Interviewer: The target is 7,8-dihydroneopterin aldolase: MDLVLIESLGVDTVIGVYDWERTITQRLVLDLELATDIRPAAASDDIAQTLDYAAISQRIAGFATEHAFALVETFAERLATTLREEFGIAWLRLTVRKPGAVAAAAAVGVTIVRGTRPEAT

The starting nanobody, numbered sequentially, is: EVQLVESGGGLVQPGGSLRLSCAASGFTFSKKLNSWVRQAPGKGLEWIGRIAKDGYKNYNPSLKSLVTISRDNSKNTLYLQMNSLRAEDTATYYCATLILIALFTAEIYWGQGTTVTVSS

The predicted pose of the binder on its target:
């Protein structure tokens, strides 16, 4: 399975269950694995034949300004749905980390997997 | 340039109603998270509620029965309807929105506020 990777993407959003979180921004750190067949782009050396990870990254930043969720789980689920529908992504793994949520931990977060793996039959 | 301008504040009697407006310019209001926040004299910020891009509304539970948020996308304007006003609702009322200021950096932009005084 070929994957396009976006690693440690930082985006700003309003997120959390507490009132004080609703008036500030917090940075989430995202890792994405996006299934795509890279062979057409590799054969032609043509950027038009691959997933546009720059456009996807910018869409994620925009998504983060359109919503304020209480839970990182909700952020992850809704973002995954948005990306799969808008970019035609058959399968993805998305990790969303919220640094500073637990003082003793570097971050807490969730990993989700959505869609059908291209090589699964 | 991003601007948020609140209006509709003033003096109102207890039990009265008031509708505040927040006019936005320099961005597409309908594609953003939009919020109302208030600050009573000498107090901290109190979140009132918000409306997301999809129109889903979320309110502070302590204020939910007293307020309604709406948005008119054709006028690029956010509204706060307040009913059954009490002296404790005396505050400066701000609208706020989350705006990308760079490719991957966002800030909350605040209006200058409009003052509501509830008094006889």
């Amino acid at each position: 399975m070929d994957l396009v990777l976006i690693e440690s993407l930082g985006v700003d959003t309003v997120i959390g269950v507490y009132d004080w979180e609703r008036t500030i921004t917090q940075r989430l750190v995202l890792d994405l694995e996006l299934a795509t067949d890279i062979r057409p782009a590799a054969a032609s050396d043509d950027i038009a034949q691959t997933l546009d990870y720059a456009a996807i990254s910018q869409r994620i930043a925009g998504f983060a300004t359109e919503h304020a969720f209480a839970l990182v789980e909700t952020f992850a689920e809704r973002l995954a749905t948005t990306l799969r529908e808008e970019f035609g992504i058959a399968w993805l793994r998305l990790t969303v980390r919220k640094p500073g949520a637990v003082a003793a931990a570097a971050a807490v977060g969730v990993t989700i997997v959505r869609g059908t793996r291209p090589e699964a039959t | 340039e991003v601007q948020l301008v609140e209006s509709g504040g003033g003096l109102v009697q207890p039990g009265g109603s008031l509708r505040l407006s927040c006019a936005a310019s320099g961005f597409t209001f309908s594609k953003k998270l939009n919020s109302w926040v208030r600050q009573a004299p000498g107090k901290g910020l109190e979140w009132i509620g918000r409306i997301a891009k999809d129109g889903y509304k979320n309110y502070n539970p302590s204020l939910k029965s007293l307020v309604t948020i709406s948005r008119d996308n054709s006028k690029n304007t956010l509204y706060l309807q307040m009913n059954s006003l009490r002296a404790e609702d005396t505050a400066t009322y701000y609208c706020a929105t989350l705006i990308l200021i760079a490719l991957f950096t966002a800030e909350i932009y605040w209006g200058q506020g409009t003052t509501v005084t509830v008094s006889s």

Designer: Every structure and binding effect here is predicted, not measured.

Interviewer: What does A106R, in the binder's CDR3, do?

Designer: It scores far below the starting design, which remains the current lead. Ala106 makes a backbone hydrogen bond to the target's Asp12, but with arginine the model cannot place the binder reliably. The long side chain may not fit.

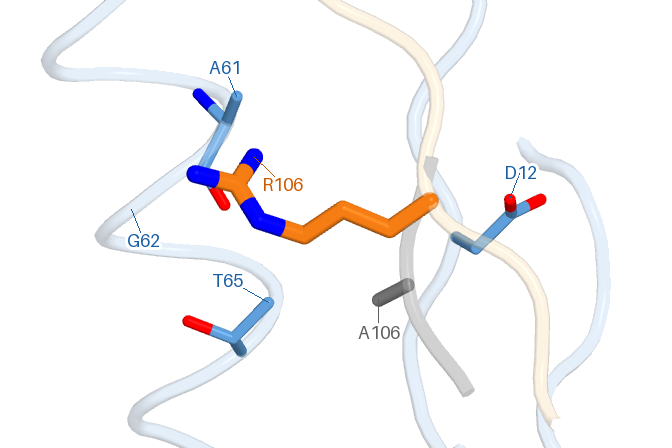
A106R, with the old side chain in gray, the new one in orange, and target residues Asp12, Ala61, Gly62 and Thr65 in blue. These views use one predicted model apiece and draw its polar contacts as dashes; the text follows the consensus of the predictions, so the two can differ.

Interviewer: And A52D, in CDR2?

Designer: That scores above the start and becomes the current lead. Alanine only grazes the target's Glu66, whereas aspartate rests against its His67 and hydrogen-bonds to it. This pairing apparently outweighs two losses: binder Leu33's backbone bond with target Thr65, and binder Lys53's salt bridge with Glu66.

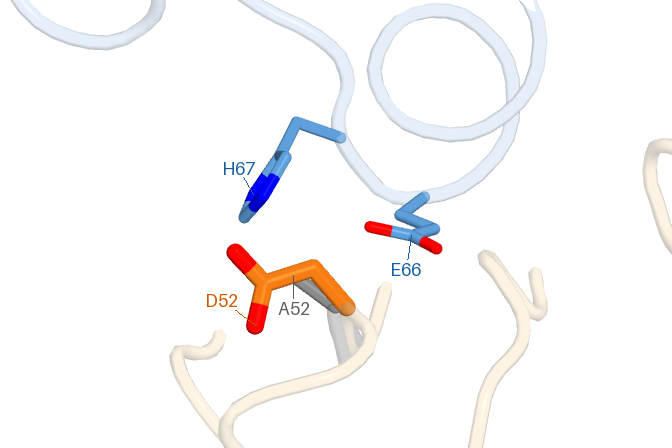
A52D beside target Glu66 and His67.

Interviewer: How does I108L fare in CDR3?

Designer: It scores about level with the current lead, so isoleucine stays. Both isomers lie against the target's Thr23, Ile24 and Thr25. Leucine also reaches Val14, to no evident benefit.

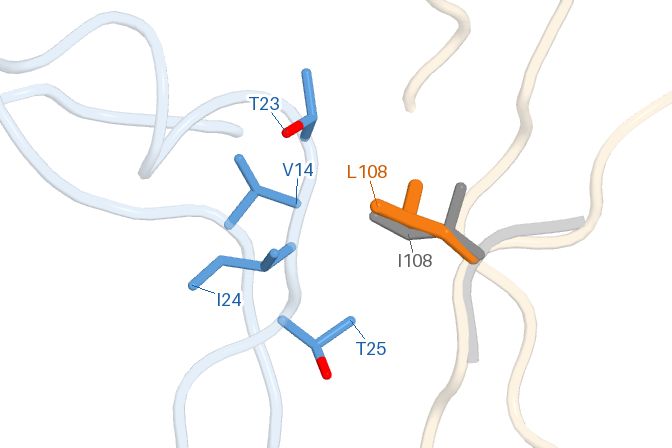
I108L with target Val14, Thr23, Ile24 and Thr25.

Interviewer: What about K53N, in CDR2?

Designer: By the model, this variant is less likely to bind, and it is dropped. Asparagine keeps lysine's packing and backbone bond with target Glu66, adds another hydrogen bond to it, and removes a positive charge near target Arg59. Those changes look favorable, so the contacts don't explain the decline.

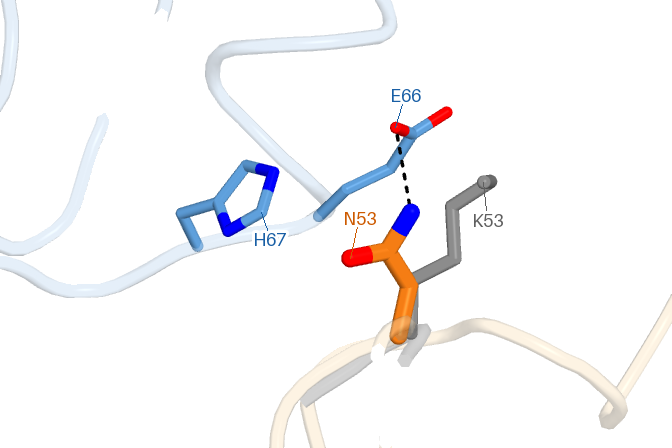
K53N near target Glu66 and His67.

Interviewer: And D54K, next door?

Designer: It falls far below the current lead. Aspartate forms a salt bridge with the target's Arg78, while the lysine variant has no dependable predicted arrangement. Reversing the charge plausibly turns attraction into repulsion, and Asp54 stays.

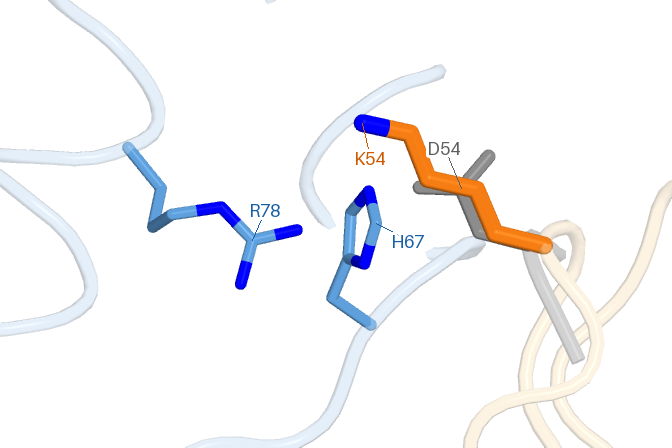
D54K laid onto the earlier design's pose, with target His67 and Arg78.

Interviewer: What happens with L98Y, in CDR3?

Designer: Binding becomes far less likely, by the model, so leucine is retained. It nestles against the target's Thr13 and Thr65, where a rigid aromatic ring may be too bulky. With tyrosine, the complex is too uncertain to describe.

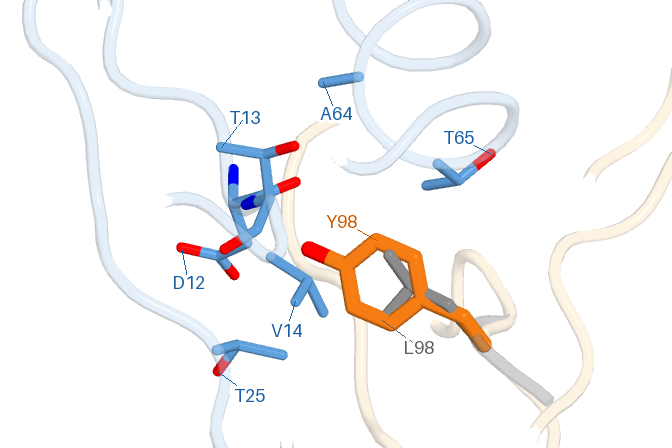
L98Y among target residues including Asp12, Thr13 and Thr65.

Interviewer: And F104K, in the same loop?

Designer: It scores far below the current lead and is set aside. Phenylalanine covers the target's Leu9, Ser57, Gln58 and Ala61. Lysine keeps the backbone bond to target Arg27 and touches Leu9 and Gly10 on the strand, but loses the three helix residues. The ring probably bridges strand and helix in a way a flexible, charged chain cannot.

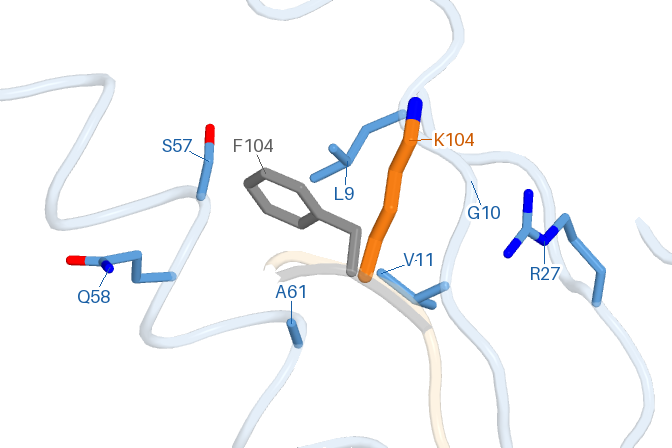
F104K with target Leu9, Gly10, Arg27, Ser57, Gln58 and Ala61.

Interviewer: What does L33F do in CDR1?

Designer: This variant scores above the current lead and replaces it, carrying A52D along. Leucine contacts the target's Val14, His67 and Ala68. Phenylalanine keeps those, adds Thr65 and Glu66, and restores the backbone bond with Thr65, suggesting that the ring fills this site better.

Elsewhere, binder Lys32 now meets target Thr65, and framework Leu45 meets target Thr23. The binder's Arg50 and Lys53 also no longer sit near the like charges of target Arg22 and Arg59.

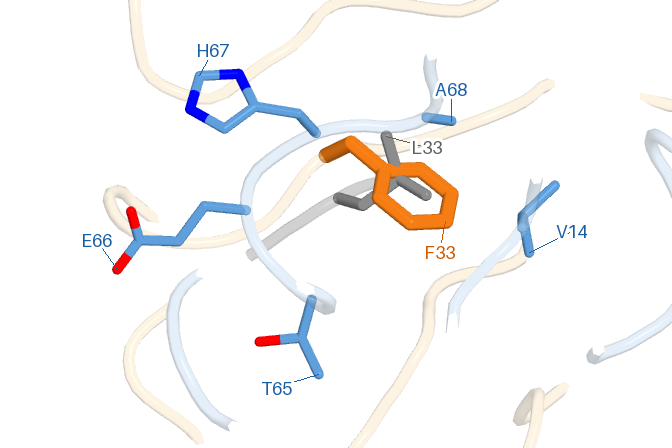
L33F with target Val14 and Thr65 through Ala68.

Interviewer: And the adjacent substitution, K32N?

Designer: It scores about the same, and Lys32 stays. Lysine leans on the target's Thr65, while asparagine only brushes Thr65 and Glu66. That packing seems to contribute little.

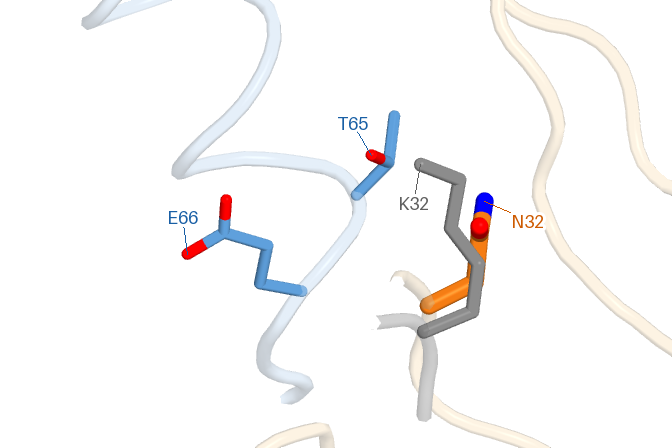
K32N beside target Thr65 and Glu66.

Interviewer: How about T105Y, in CDR3?

Designer: By the model, it is about as likely to bind as the current lead, so it isn't adopted. Threonine hardly reaches the target's Asp12 and Arg27. Tyrosine settles against Arg27, but an added contact need not be a net gain.

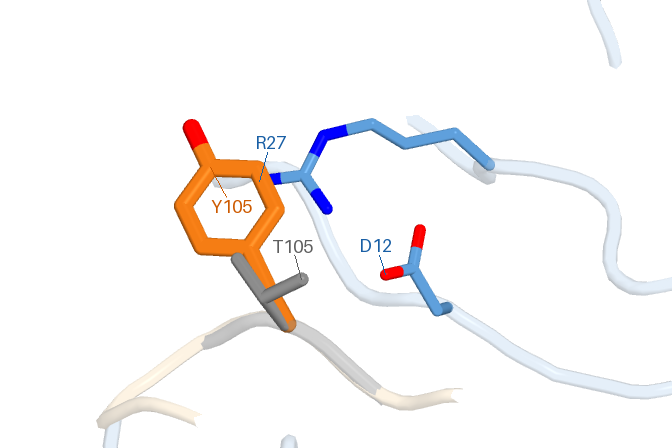
T105Y near target Asp12 and Arg27.

Interviewer: What comes of L98W, also in CDR3?

Designer: It scores far below the current lead and is discarded. Leucine's fit against target Thr13 and Thr65 gives way to a complex the model cannot settle on. As with tyrosine, crowding is a reasonable guess.

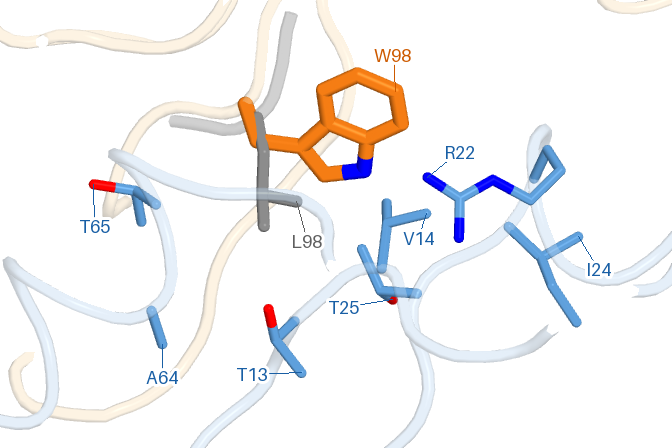
L98W among target residues including Thr13, Val14 and Thr65.

Interviewer: And L100I, two residues along?

Designer: That scores below the current lead, so Leu100 remains. Leucine touches both Ala61 and Thr65 on the target's helix, and isoleucine only Thr65. They are similarly hydrophobic, so the position of the branch probably matters.

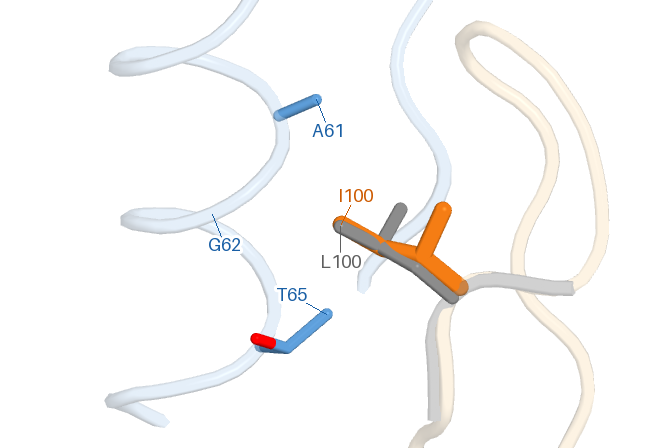
L100I with target Ala61, Gly62 and Thr65.

Interviewer: What about L98F?

Designer: The model makes it far less likely to bind, and leucine stays. Phenylalanine keeps the target's Thr13 and Thr65 and adds Asp12, Val14, Thr25 and Ala64. However, binder Phe33 loses its backbone bond with Thr65, and binder Asp52 its packing against target His67. Accommodating the ring seems to disturb the neighboring loops.

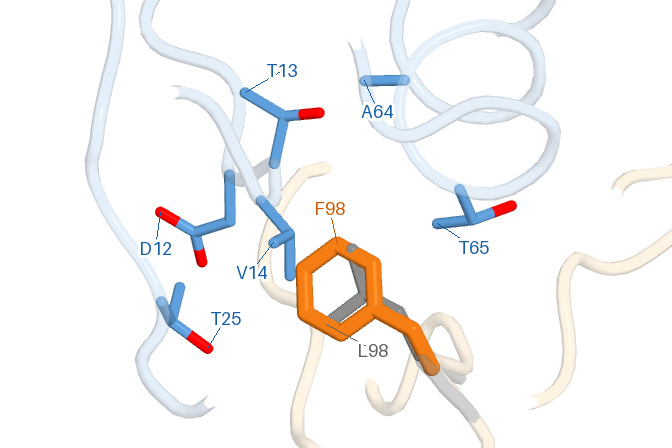
L98F with target Asp12, Thr13, Val14, Thr25, Ala64 and Thr65.

Interviewer: How does A106H fare in CDR3?

Designer: It lands far below the current lead, which keeps alanine. In place of alanine's backbone bond to target Asp12, histidine presses against Asp12 and Ala61 and bonds to Ala61's backbone. Binder Leu100 loses target Thr65, while binder Lys53 regains its salt bridge with target Glu66 but again approaches Arg59. Together with the arginine result, this suggests that position 106 needs a small residue.

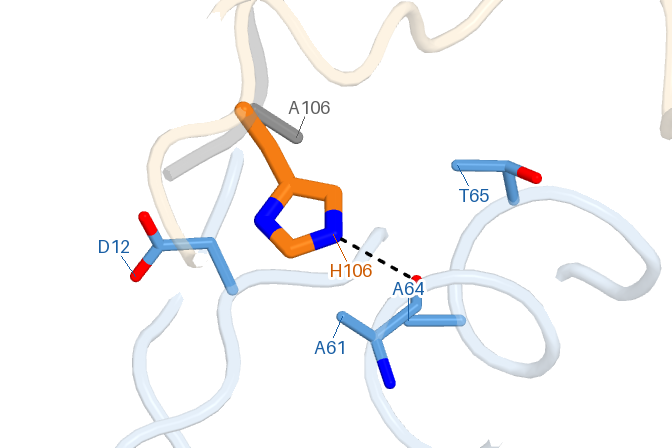
A106H with target Asp12, Ala61, Ala64 and Thr65.

Interviewer: And D52Y, in CDR2?

Designer: This variant scores far below the current lead, so aspartate is kept. Tyrosine still touches the target's His67 and adds packing and a bond to Ala68's backbone, but gives up the hydrogen bond to His67.

Binder Phe33 and Lys53 lose their backbone bonds with target Thr65 and Glu66, and binder Lys32 leaves Thr65. Lys53's salt bridge returns, but so do the like-charge encounters with target Arg22 and Arg59. The large ring may shift both loops along the helix end.

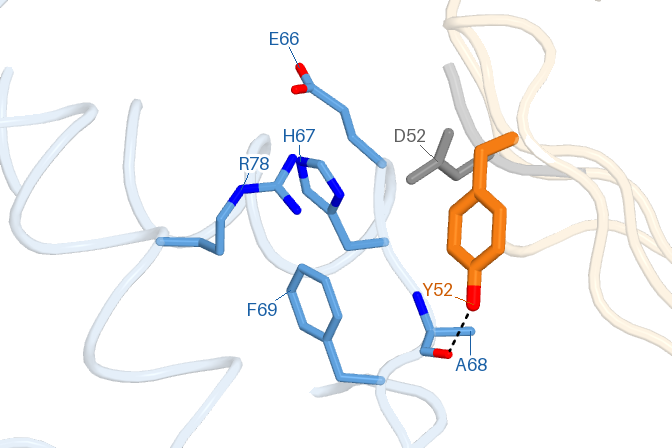
D52Y with target Glu66 through Phe69 and Arg78.

Interviewer: What does L98Y do now that the binder has Phe33?

Designer: Again it scores far below the current lead and is dropped. No trustworthy arrangement replaces leucine's contacts with target Thr13 and Thr65. All three aromatic substitutions point to limited room here.

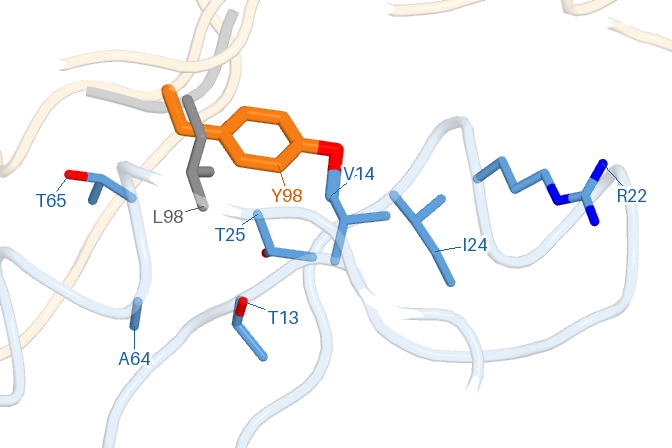
L98Y among target residues including Thr13, Ile24 and Thr65.

Interviewer: And K53S, in CDR2?

Designer: It is more likely to bind, by the model, and becomes the current lead. Serine preserves lysine's packing and backbone bond with target Glu66 and adds a hydrogen bond to that residue's backbone. Binder Asp52 gains a bond to the backbone of target Ala68, although binder Arg50 is back near target Arg22.

Asparagine scored below lysine in an earlier lead, so removing the charge is unlikely to be the whole explanation. Serine's short hydroxyl side chain may be better suited to reaching the target's backbone.

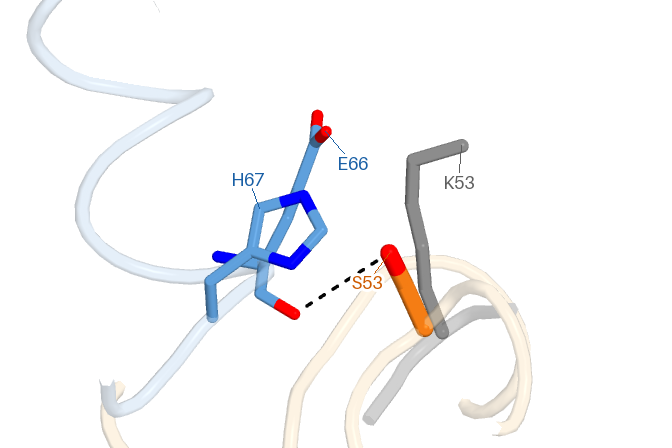
K53S beside target Glu66 and His67.

Interviewer: What happens with F33L, restoring the original CDR1 residue?

Designer: It scores far below the current lead, so Phe33 stays. Leucine holds the target's Val14, His67 and Ala68, and even the backbone bond with Thr65, but loses the packing against Thr65 and Glu66. Binder Leu103 gains target Gln58, yet binder Lys32 loses Thr65 and Asp52 its bond to Ala68. The ring's wider coverage appears to matter beyond the backbone bond.

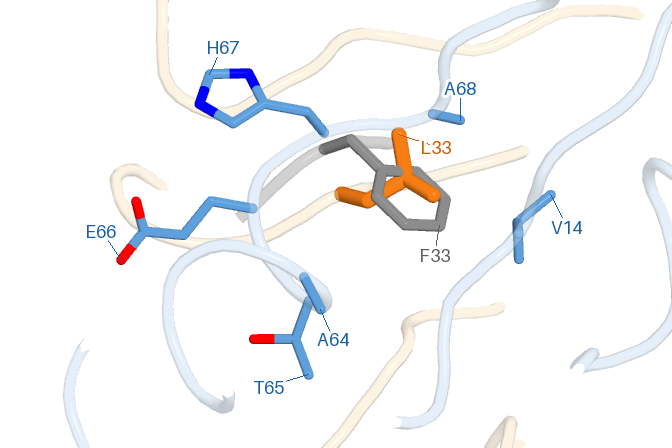
F33L with target Val14 and Ala64 through Ala68.

Interviewer: Which design is best overall?

Designer: The one carrying L33F, A52D and K53S, which scores far above the start and has a confidently predicted interface. Its sequence is: EVQLVESGGGLVQPGGSLRLSCAASGFTFSKKFNSWVRQAPGKGLEWIGRIDSDGYKNYNPSLKSLVTISRDNSKNTLYLQMNSLRAEDTATYYCATLILIALFTAEIYWGQGTTVTVSS

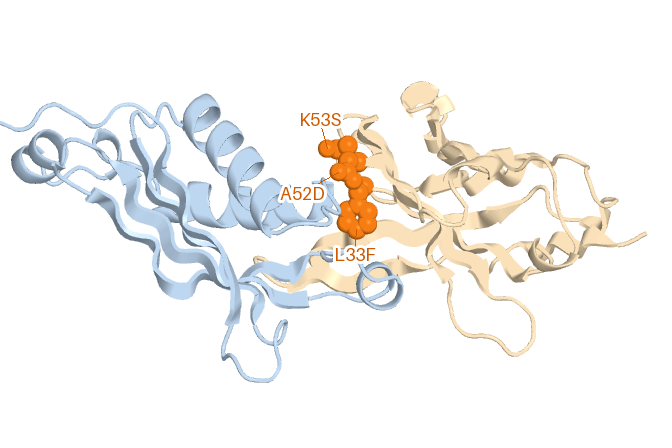
The final complex, with the target in pale blue, the binder in pale orange, and the side chains from L33F, A52D and K53S as orange spheres.

Interviewer: So what does this target want from a binder?

Designer: The predictions favor a close fit around the target's Thr65 through Ala68. On the binder, that means phenylalanine at 33 for broad packing, aspartate at 52 to bond with target His67, serine at 53 to reach the backbone of target Glu66, and aspartate at 54 opposite target Arg78.

In CDR3, they favor leucines at 98 and 100 against target Thr65, phenylalanine at 104 spanning strand and helix, and a small alanine at 106. Binder positions 32, 105 and 108 each tolerate the one alternative tried.

They disfavor aromatic rings at 52 and 98, bulk at 106, lysine at 54 or 104, leucine at 33, asparagine at 53 and isoleucine at 100. Extra contacts at one position seem a poor trade when they cost the surrounding loops their hydrogen bonds and packing.